# A nanobody against a DUF2019 domain-containing protein

A helix-borne tyrosine, one residue along from a lysine, marks this site on the DUF2019 domain-containing protein of Marmoricola sp. OAE513. All structures and binding outcomes here are computed, and none is measured.

Target: MNADVERTLARYRDKAEAHAPLTTDHVRKANRLFKAMHQLAKELRSTEEGRAALLTMLDHPLPGVRMNAAAECLPFAPDAAVPVIEAIEQLGVFESLSAKYTLIGYRNGTLNMDW

Starting nanobody: QVQLVESGGGPVEAGGSLRLSCAASGRISGNDAIAWFRQAPGKEREFLSVLVSSIDDASIADSVKGRFTMSRDPAKITVYLQMNGLKPEDTAVYYCAAFYLHPGGGSRGRMELDDWGQGTQVTVSS

Modelled complex:
Amino acid sequence: MNADVERTLARYRDKAEAHAPLTTDHVRKANRLFKAMHQLAKELRSTEEGRAALLTMLDHPLPGVRMNAAAECLPFAPDAAVPVIEAIEQLGVFESLSAKYTLIGYRNGTLNMDW
Amino acid sequence: QVQLVESGGGPVEAGGSLRLSCAASGRISGNDAIAWFRQAPGKEREFLSVLVSSIDDASIADSVKGRFTMSRDPAKITVYLQMNGLKPEDTAVYYCAAFYLHPGGGSRGRMELDDWGQGTQVTVSS
Repeated sequence: MNADVERTLARYRDKAEAHAPLTTDHVRKANRLFKAMHQLAKELRSTEEGRAALLTMLDHPLPGVRMNAAAECLPFAPDAAVPVIEAIEQLGVFESLSAKYTLIGYRNGTLNMDW
Repeated sequence: QVQLVESGGGPVEAGGSLRLSCAASGRISGNDAIAWFRQAPGKEREFLSVLVSSIDDASIADSVKGRFTMSRDPAKITVYLQMNGLKPEDTAVYYCAAFYLHPGGGSRGRMELDDWGQGTQVTVSS
């Protein structure tokens, strides 16, 4: 794996792990991490090597990390991403609402991950 | 920007019912989600239910499923929480909140909380 890609993945992973446990009482911190994660994910998606690196996050032990990574993979690997999001939807937790809404937007063509 | 005001709380006996209102002071777009939360003294805020304006489906937390339901009055831009079979452990301040979808993404990813209101007190006596 390219050293620059490996560093970018590590930064994405660290932020995603910090973001995943945050509750509604940490909205400002959650929003800052979410925006930073998204920019790093866009950087990863820009190369074939980075896309492969991002796909490795679909097996992460934390559901919140899997949810975010799968959403970022939808533009280039929906066959891998959709089943991950569907499994999170079945968990019945607050993050499952994000999974449900993301799938609706993906399936009706309104989801934009290039922001 | 939508501002929301909770009302309809008050004292109630165990087993009773209340209907809380969440009144909007502005337009609610199809991308807004309206959620109910509650917070008992010394506890963290608990998610109860959410209605996404563009979807005719509400999600209800397992802890209150079967007892609480959400509804909306399209004519008045008001969202309701119907609470039945109330128990002393339902005593809390109840809040509604609007989620604005992250503007840069058009994304349906993580819903972002907008603002918390004052809430409405529900007190269930035994």

Numbering is sequential along each chain, without an antibody scheme. Initially, CDR2 and CDR3 meet that tyrosine, target Y101, while the framework touches target T24 and F94. Each variant is compared with the parent sequence, the best design so far. Substitutions are always in the binder.

## F to Y at position 99, G to N at 105, G to A at 109

In CDR3, F99 packs against target F94, G105 grazes target N112, and G109 makes a backbone hydrogen bond to target S98. The substitutions render the binder stickier in the prediction, and all are kept. Binder Y99 and N105 lack steady contacts, and A109 retains the bond. The gain may be indirect: binder S59 now hydrogen-bonds to target Y101, and binder W116 reaches target T24.

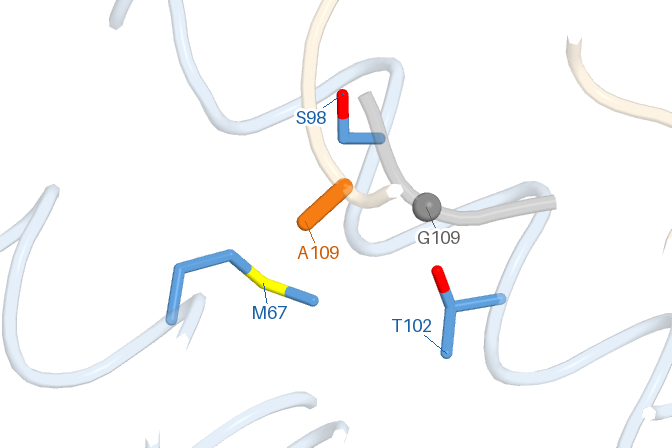
G to A at position 109 near target M67, S98 and T102, with the old side chain gray, the new orange and target residues blue. Here and below, any dashes link polar atoms that lie close in one sampled model; the text goes by what most predictions agree on, which may be fewer bonds.

## Y to H at position 99, R to G at 110, E to Y at 112

Of these CDR3 residues, only R110 has a steady partner, target F94. Against the parent sequence, the computed outcome is negative for binding. The binder shifts, and its Y112 meets target H19, but H99 and G110 hold nothing. Lost packing on target T24, L97 and Y101 probably outweighs the gains.

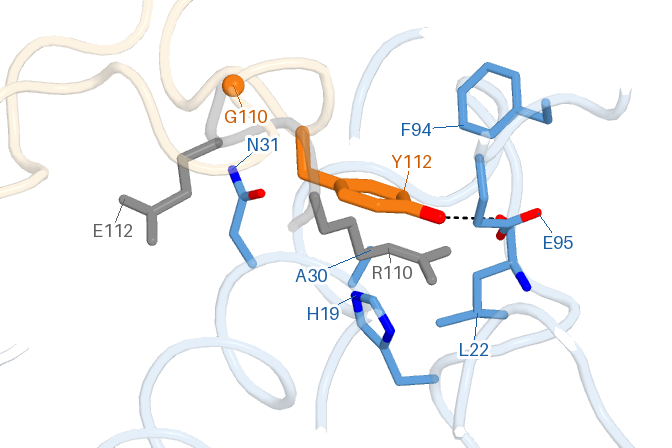
R to G at position 110 and E to Y at 112 near target H19 and F94, with the old binder laid onto the new pose.

## V to L at position 52, P to T at 103, R to F at 108

CDR2's V52 rests on target Y101. In CDR3, P103 brushes target G105, T110 and L111, and R108 lies against target F34 and W115. Upon substitution, the complex is predicted to form less readily. Binder L52 keeps its partner, T103 has none, and F108 only skims target S98 and Y101. Reduced CDR3 contact may be responsible.

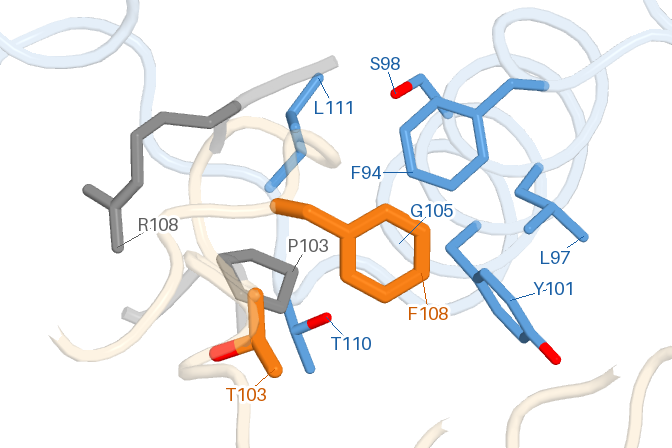
P to T at position 103 and R to F at 108 near target S98, Y101 and T110.

## I to L at position 55, S to K at 107, A to Y at 109, R to H at 110

CDR2's I55 packs against target Y101 and I104. Binder S107 grazes target W115, A109 bonds to target S98, and R110 contacts target F94. The modelled variant is less sticky. Binder L55 retains only target Y101, K107 and H110 make glancing contacts, and Y109 loses the bond, perhaps because its ring needs too much room.

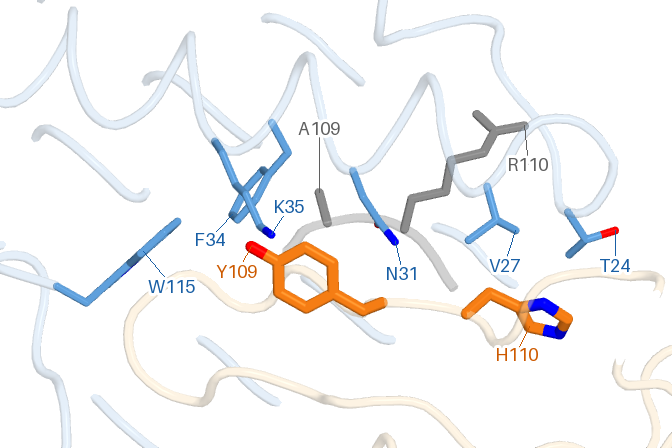
A to Y at position 109 and R to H at 110 near target N31 and F34, with the old binder laid onto the new pose.

## A to M at position 58, E to N at 112

CDR2's A58 skims target K100 and Y101, while binder E112 has no steady partner. The computed outcome is flat for binding, so the parent sequence stays. Neither replacement adds contact, and a new backbone hydrogen bond from binder L101 to target S98 brings no evident benefit.

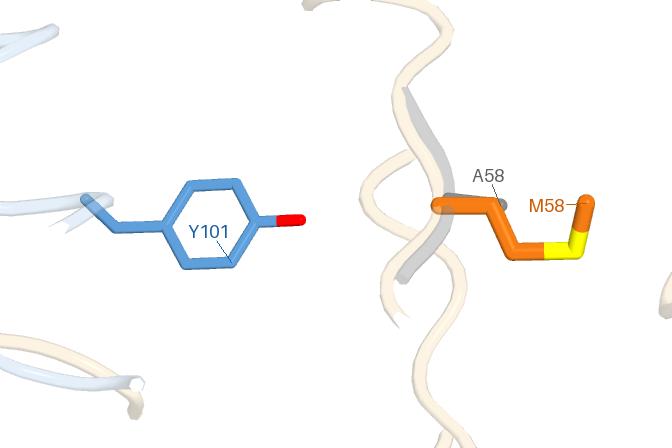
A to M at position 58 beside target Y101.

## S to Q at position 59, R to F at 108

CDR2's S59 hydrogen-bonds to target K100 and Y101, and binder R108 lies against target F34 and W115. The complex is predicted to form about as readily, and neither change is kept. In a shifted pose, binder Q59 packs against target L97 and K100, and binder F108 against target F94, L97 and Y101. New packing may offset the lost bonds.

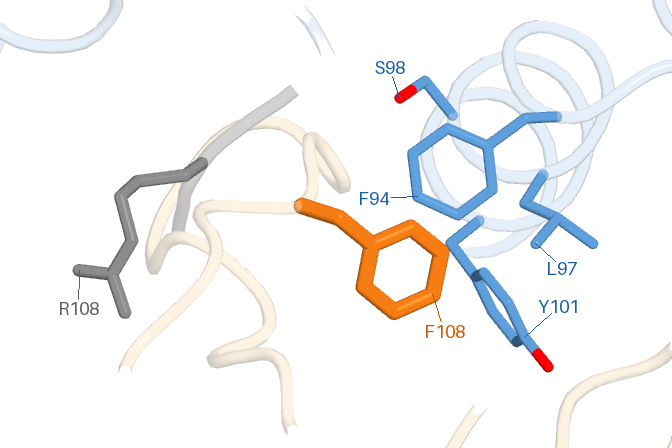
R to F at position 108 near target F94, L97 and Y101, with the old binder laid onto the new pose.

## S to R at position 59, Y to R at 99, P to G at 103

Binder S59 bonds to target K100 and Y101, Y99 lacks steady contact, and P103 brushes the target around T110. The variant is predicted to be far less sticky. Its placement is too uncertain to read contacts from. Positive charge near target K100 or a looser CDR3 could contribute.

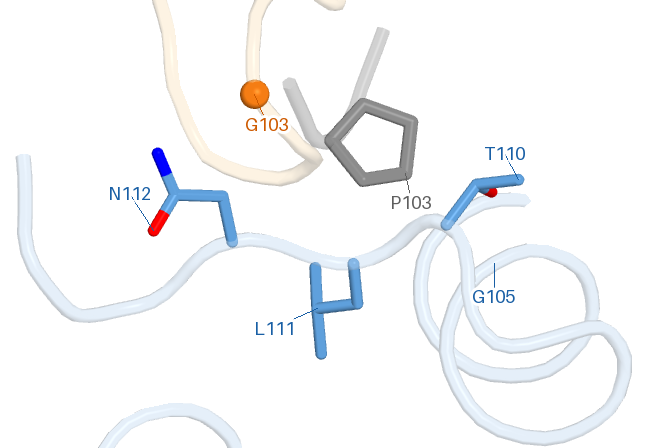
P to G at position 103 near target T110, L111 and N112.

## S to D at position 59, G to V at 104, G to L at 106

Binder S59 has the same bonds, while CDR3's G104 grazes target T110 and N112, and G106 grazes target W115. The computed outcome is strongly negative for binding. No reliable pose emerges, though the loop may need its glycines to bend tightly.

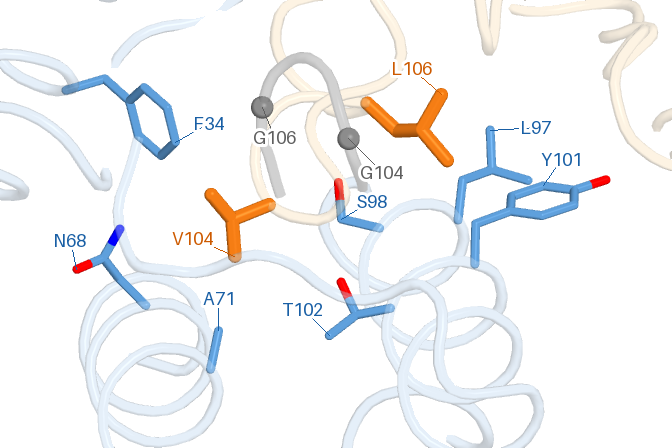
G to V at position 104 and G to L at 106 near target F34, Y101 and T102, with the variant laid onto the parent's pose.

## E to I at position 112, D to R at 114

In CDR3, E112 lacks steady contact, and D114 brushes target V27 and R28. With these substitutions, the complex is predicted to form far more readily, and both carry forward. Binder I112 only skims target V27, and R114 holds nothing. The pose shifts, bringing framework F37 onto target F94 and framework F47 onto target V93, while CDR2 loosens on target Y101. Removing two negative charges may allow this, but the new residues' contacts do not explain the gain.

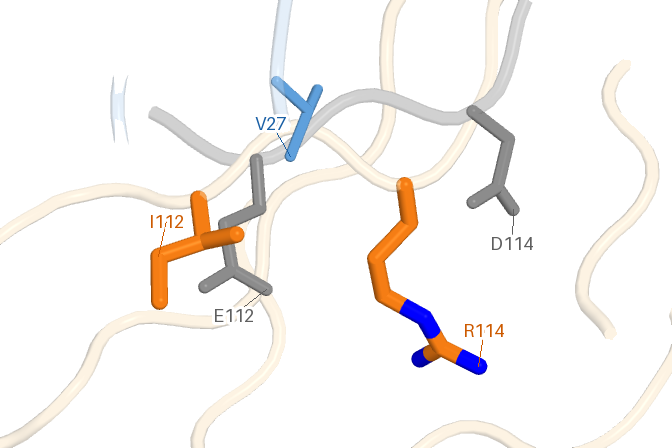
E to I at position 112 and D to R at 114 near target V27, with the old binder laid onto the new pose.

## I to L at position 34, V to L at 52, I to E at 55, M to L at 111

CDR1's I34 has no steady partner. Binder V52 and I55 now only graze target Y101, with V52 also near target L97, and CDR3's M111 rests on target F94. The modelled binder becomes stickier, and all four are kept.

Binder L34 stays uninvolved, L52 packs against target Y101, and L111 covers target F94 and L97. Binder E55 takes over from D57 a salt bridge to target K100 and a hydrogen bond to target Y101, and also packs on that ring. Fuller hydrophobic contact and a well-placed acid plausibly help, though neither is isolated.

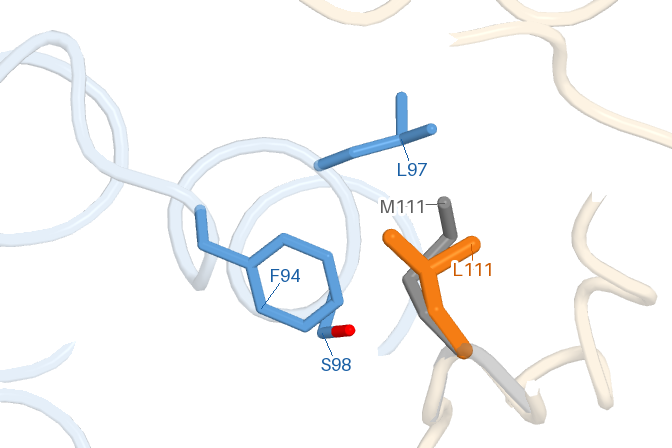
M to L at position 111 near target F94, L97 and S98.

## L to F at position 101, G to A at 106, R to H at 110, L to F at 111

Binder L101 packs against target Y101, and binder L111 against target F94 and L97. Binder G106 makes backbone-to-backbone hydrogen bonds with target T110 and N112, while R110 bonds to target N31 and rests on target F34. The computed effect on binding is sharply negative. Both phenylalanines keep their partners, but the hydrogen bonds at positions 106 and 110 vanish, as does binder E55's salt bridge, suggesting that polar contacts matter.

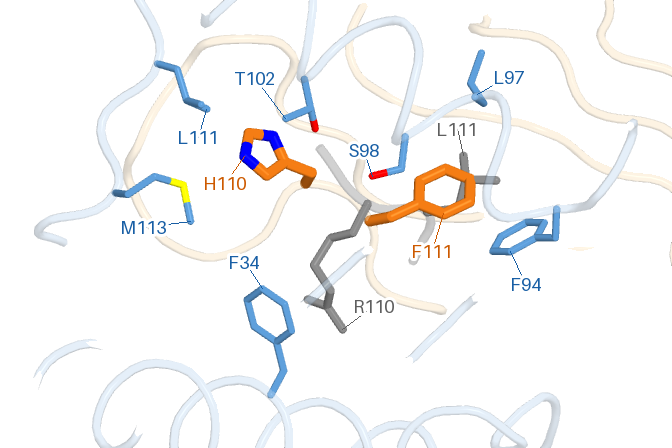
R to H at position 110 and L to F at 111 near target F34, F94 and L97.

## L to I at position 52, E to D at 55, Y to W at 99

Binder L52 and E55 engage target Y101, and E55 also pairs with target K100. Binder Y99 now hydrogen-bonds to the backbone of target T23 and packs against target F94. The complex is expected to form much less readily. Binder I52 still packs. D55 keeps the hydrogen bond but seems too short for the salt bridge, and W99 contacts target T24 and F94 without bonding to T23.

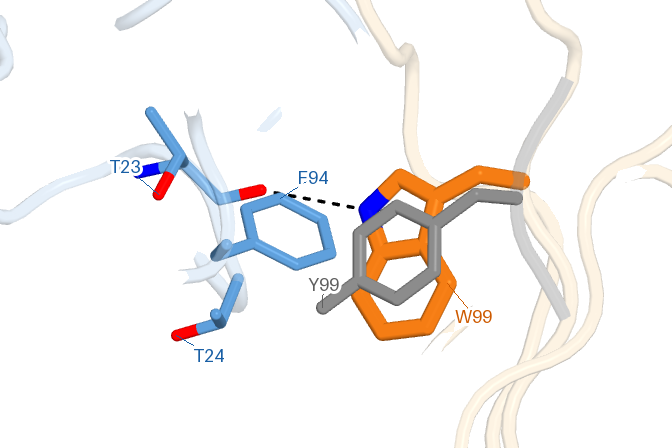
Y to W at position 99 near target T23, T24 and F94.

## R to Y at position 110, L to K at 113

Binder R110 engages target N31 and F34, and CDR3's L113 lies against target T24 and V27. The prediction is a far less sticky binder. Its Y110 keeps only target F34. Binder K113 and R45 gain salt bridges to target D25, apparently too little to replace the leucine's packing and lost hydrogen bonds to target T24, N31 and T110.

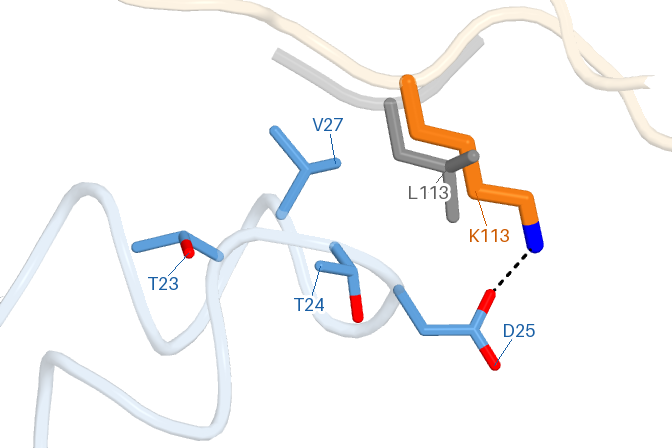
L to K at position 113 near target T24, D25 and V27.

## L to Y at position 101, R to N at 110

Binder L101 rests on target Y101, and binder R110 contacts target N31 and F34. Computed against the parent sequence, the result is strongly negative for binding. The new tyrosine has no steady partner, and binder N110 keeps target F34 but seems too short to bond to N31. Framework F37's packing also goes, and the salt bridge passes from binder E55 to D57.

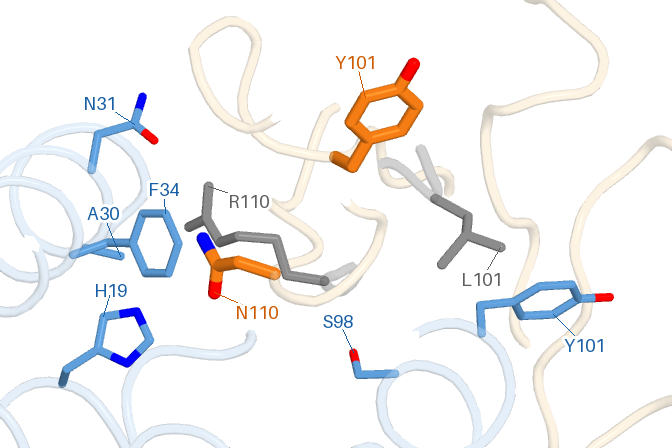
L to Y at position 101 and R to N at 110 near target N31, F34 and Y101.

## Y to F at position 99, S to G at 107

Binder Y99 contacts target T23 and F94, and S107 packs against target F34 and W115. Upon substitution, the modelled complex forms far less readily. Binder F99 packs on target T24 and F94 but lacks the hydroxyl that bonded to T23. Binder G107 loses both partners, and neighbouring CDR3 contacts rearrange. Either loss could be responsible.

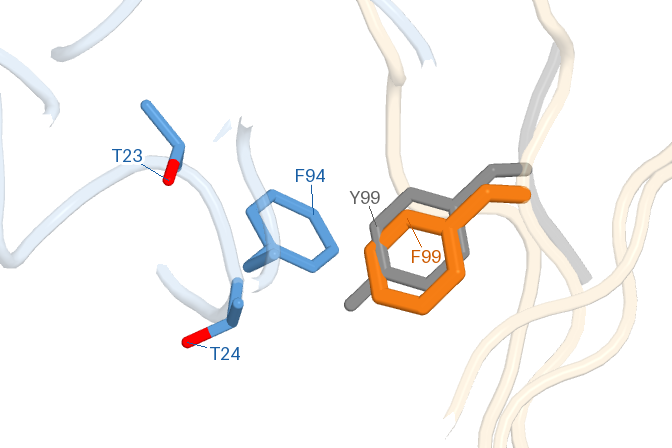
Y to F at position 99 near target T23, T24 and F94.

## The resulting design

The best design carries L34, L52, E55, Y99, N105, A109, L111, I112 and R114. It is predicted to bind far better than the start, with a confidently modelled interface.

Final sequence: QVQLVESGGGPVEAGGSLRLSCAASGRISGNDALAWFRQAPGKEREFLSVLLSSEDDASIADSVKGRFTMSRDPAKITVYLQMNGLKPEDTAVYYCAAYYLHPGNGSRARLILRDWGQGTQVTVSS

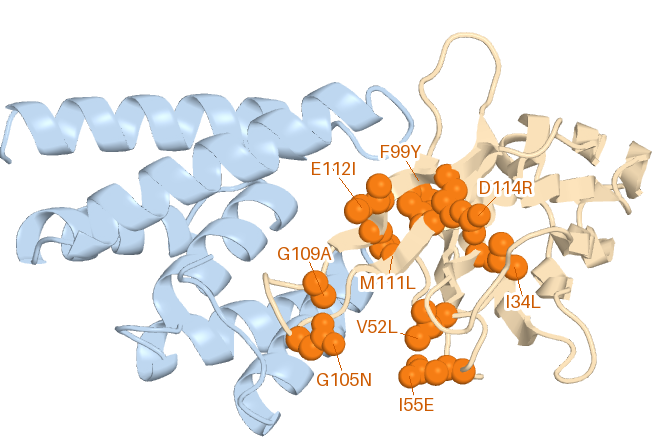
The whole final complex, with the target pale blue, the binder pale orange and side chains that differ from the start as orange spheres.

## What the target wants

The predictions favor hydrophobic cover for target F94, L97 and Y101, supplied by binder F37, F47, V50, L52, L101 and L111. Binder L113 covers target T24 and V27, and binder S107 and R108 lie against target F34.

They also favor polar groups with the right reach: glutamate at binder position 55 for target K100, tyrosine at 99 for the target T23 backbone, and arginine at 110 for target N31. Small residues at 104, 106 and 109 appear to suit CDR3's close approach, and the largest gain comes with replacing the acids at 112 and 114 together.

The predictions argue against adding bulk at those small positions, replacing R110, shortening E55, or trading L113's packing for charge. Because substitutions always come in groups, each single-position preference remains an inference.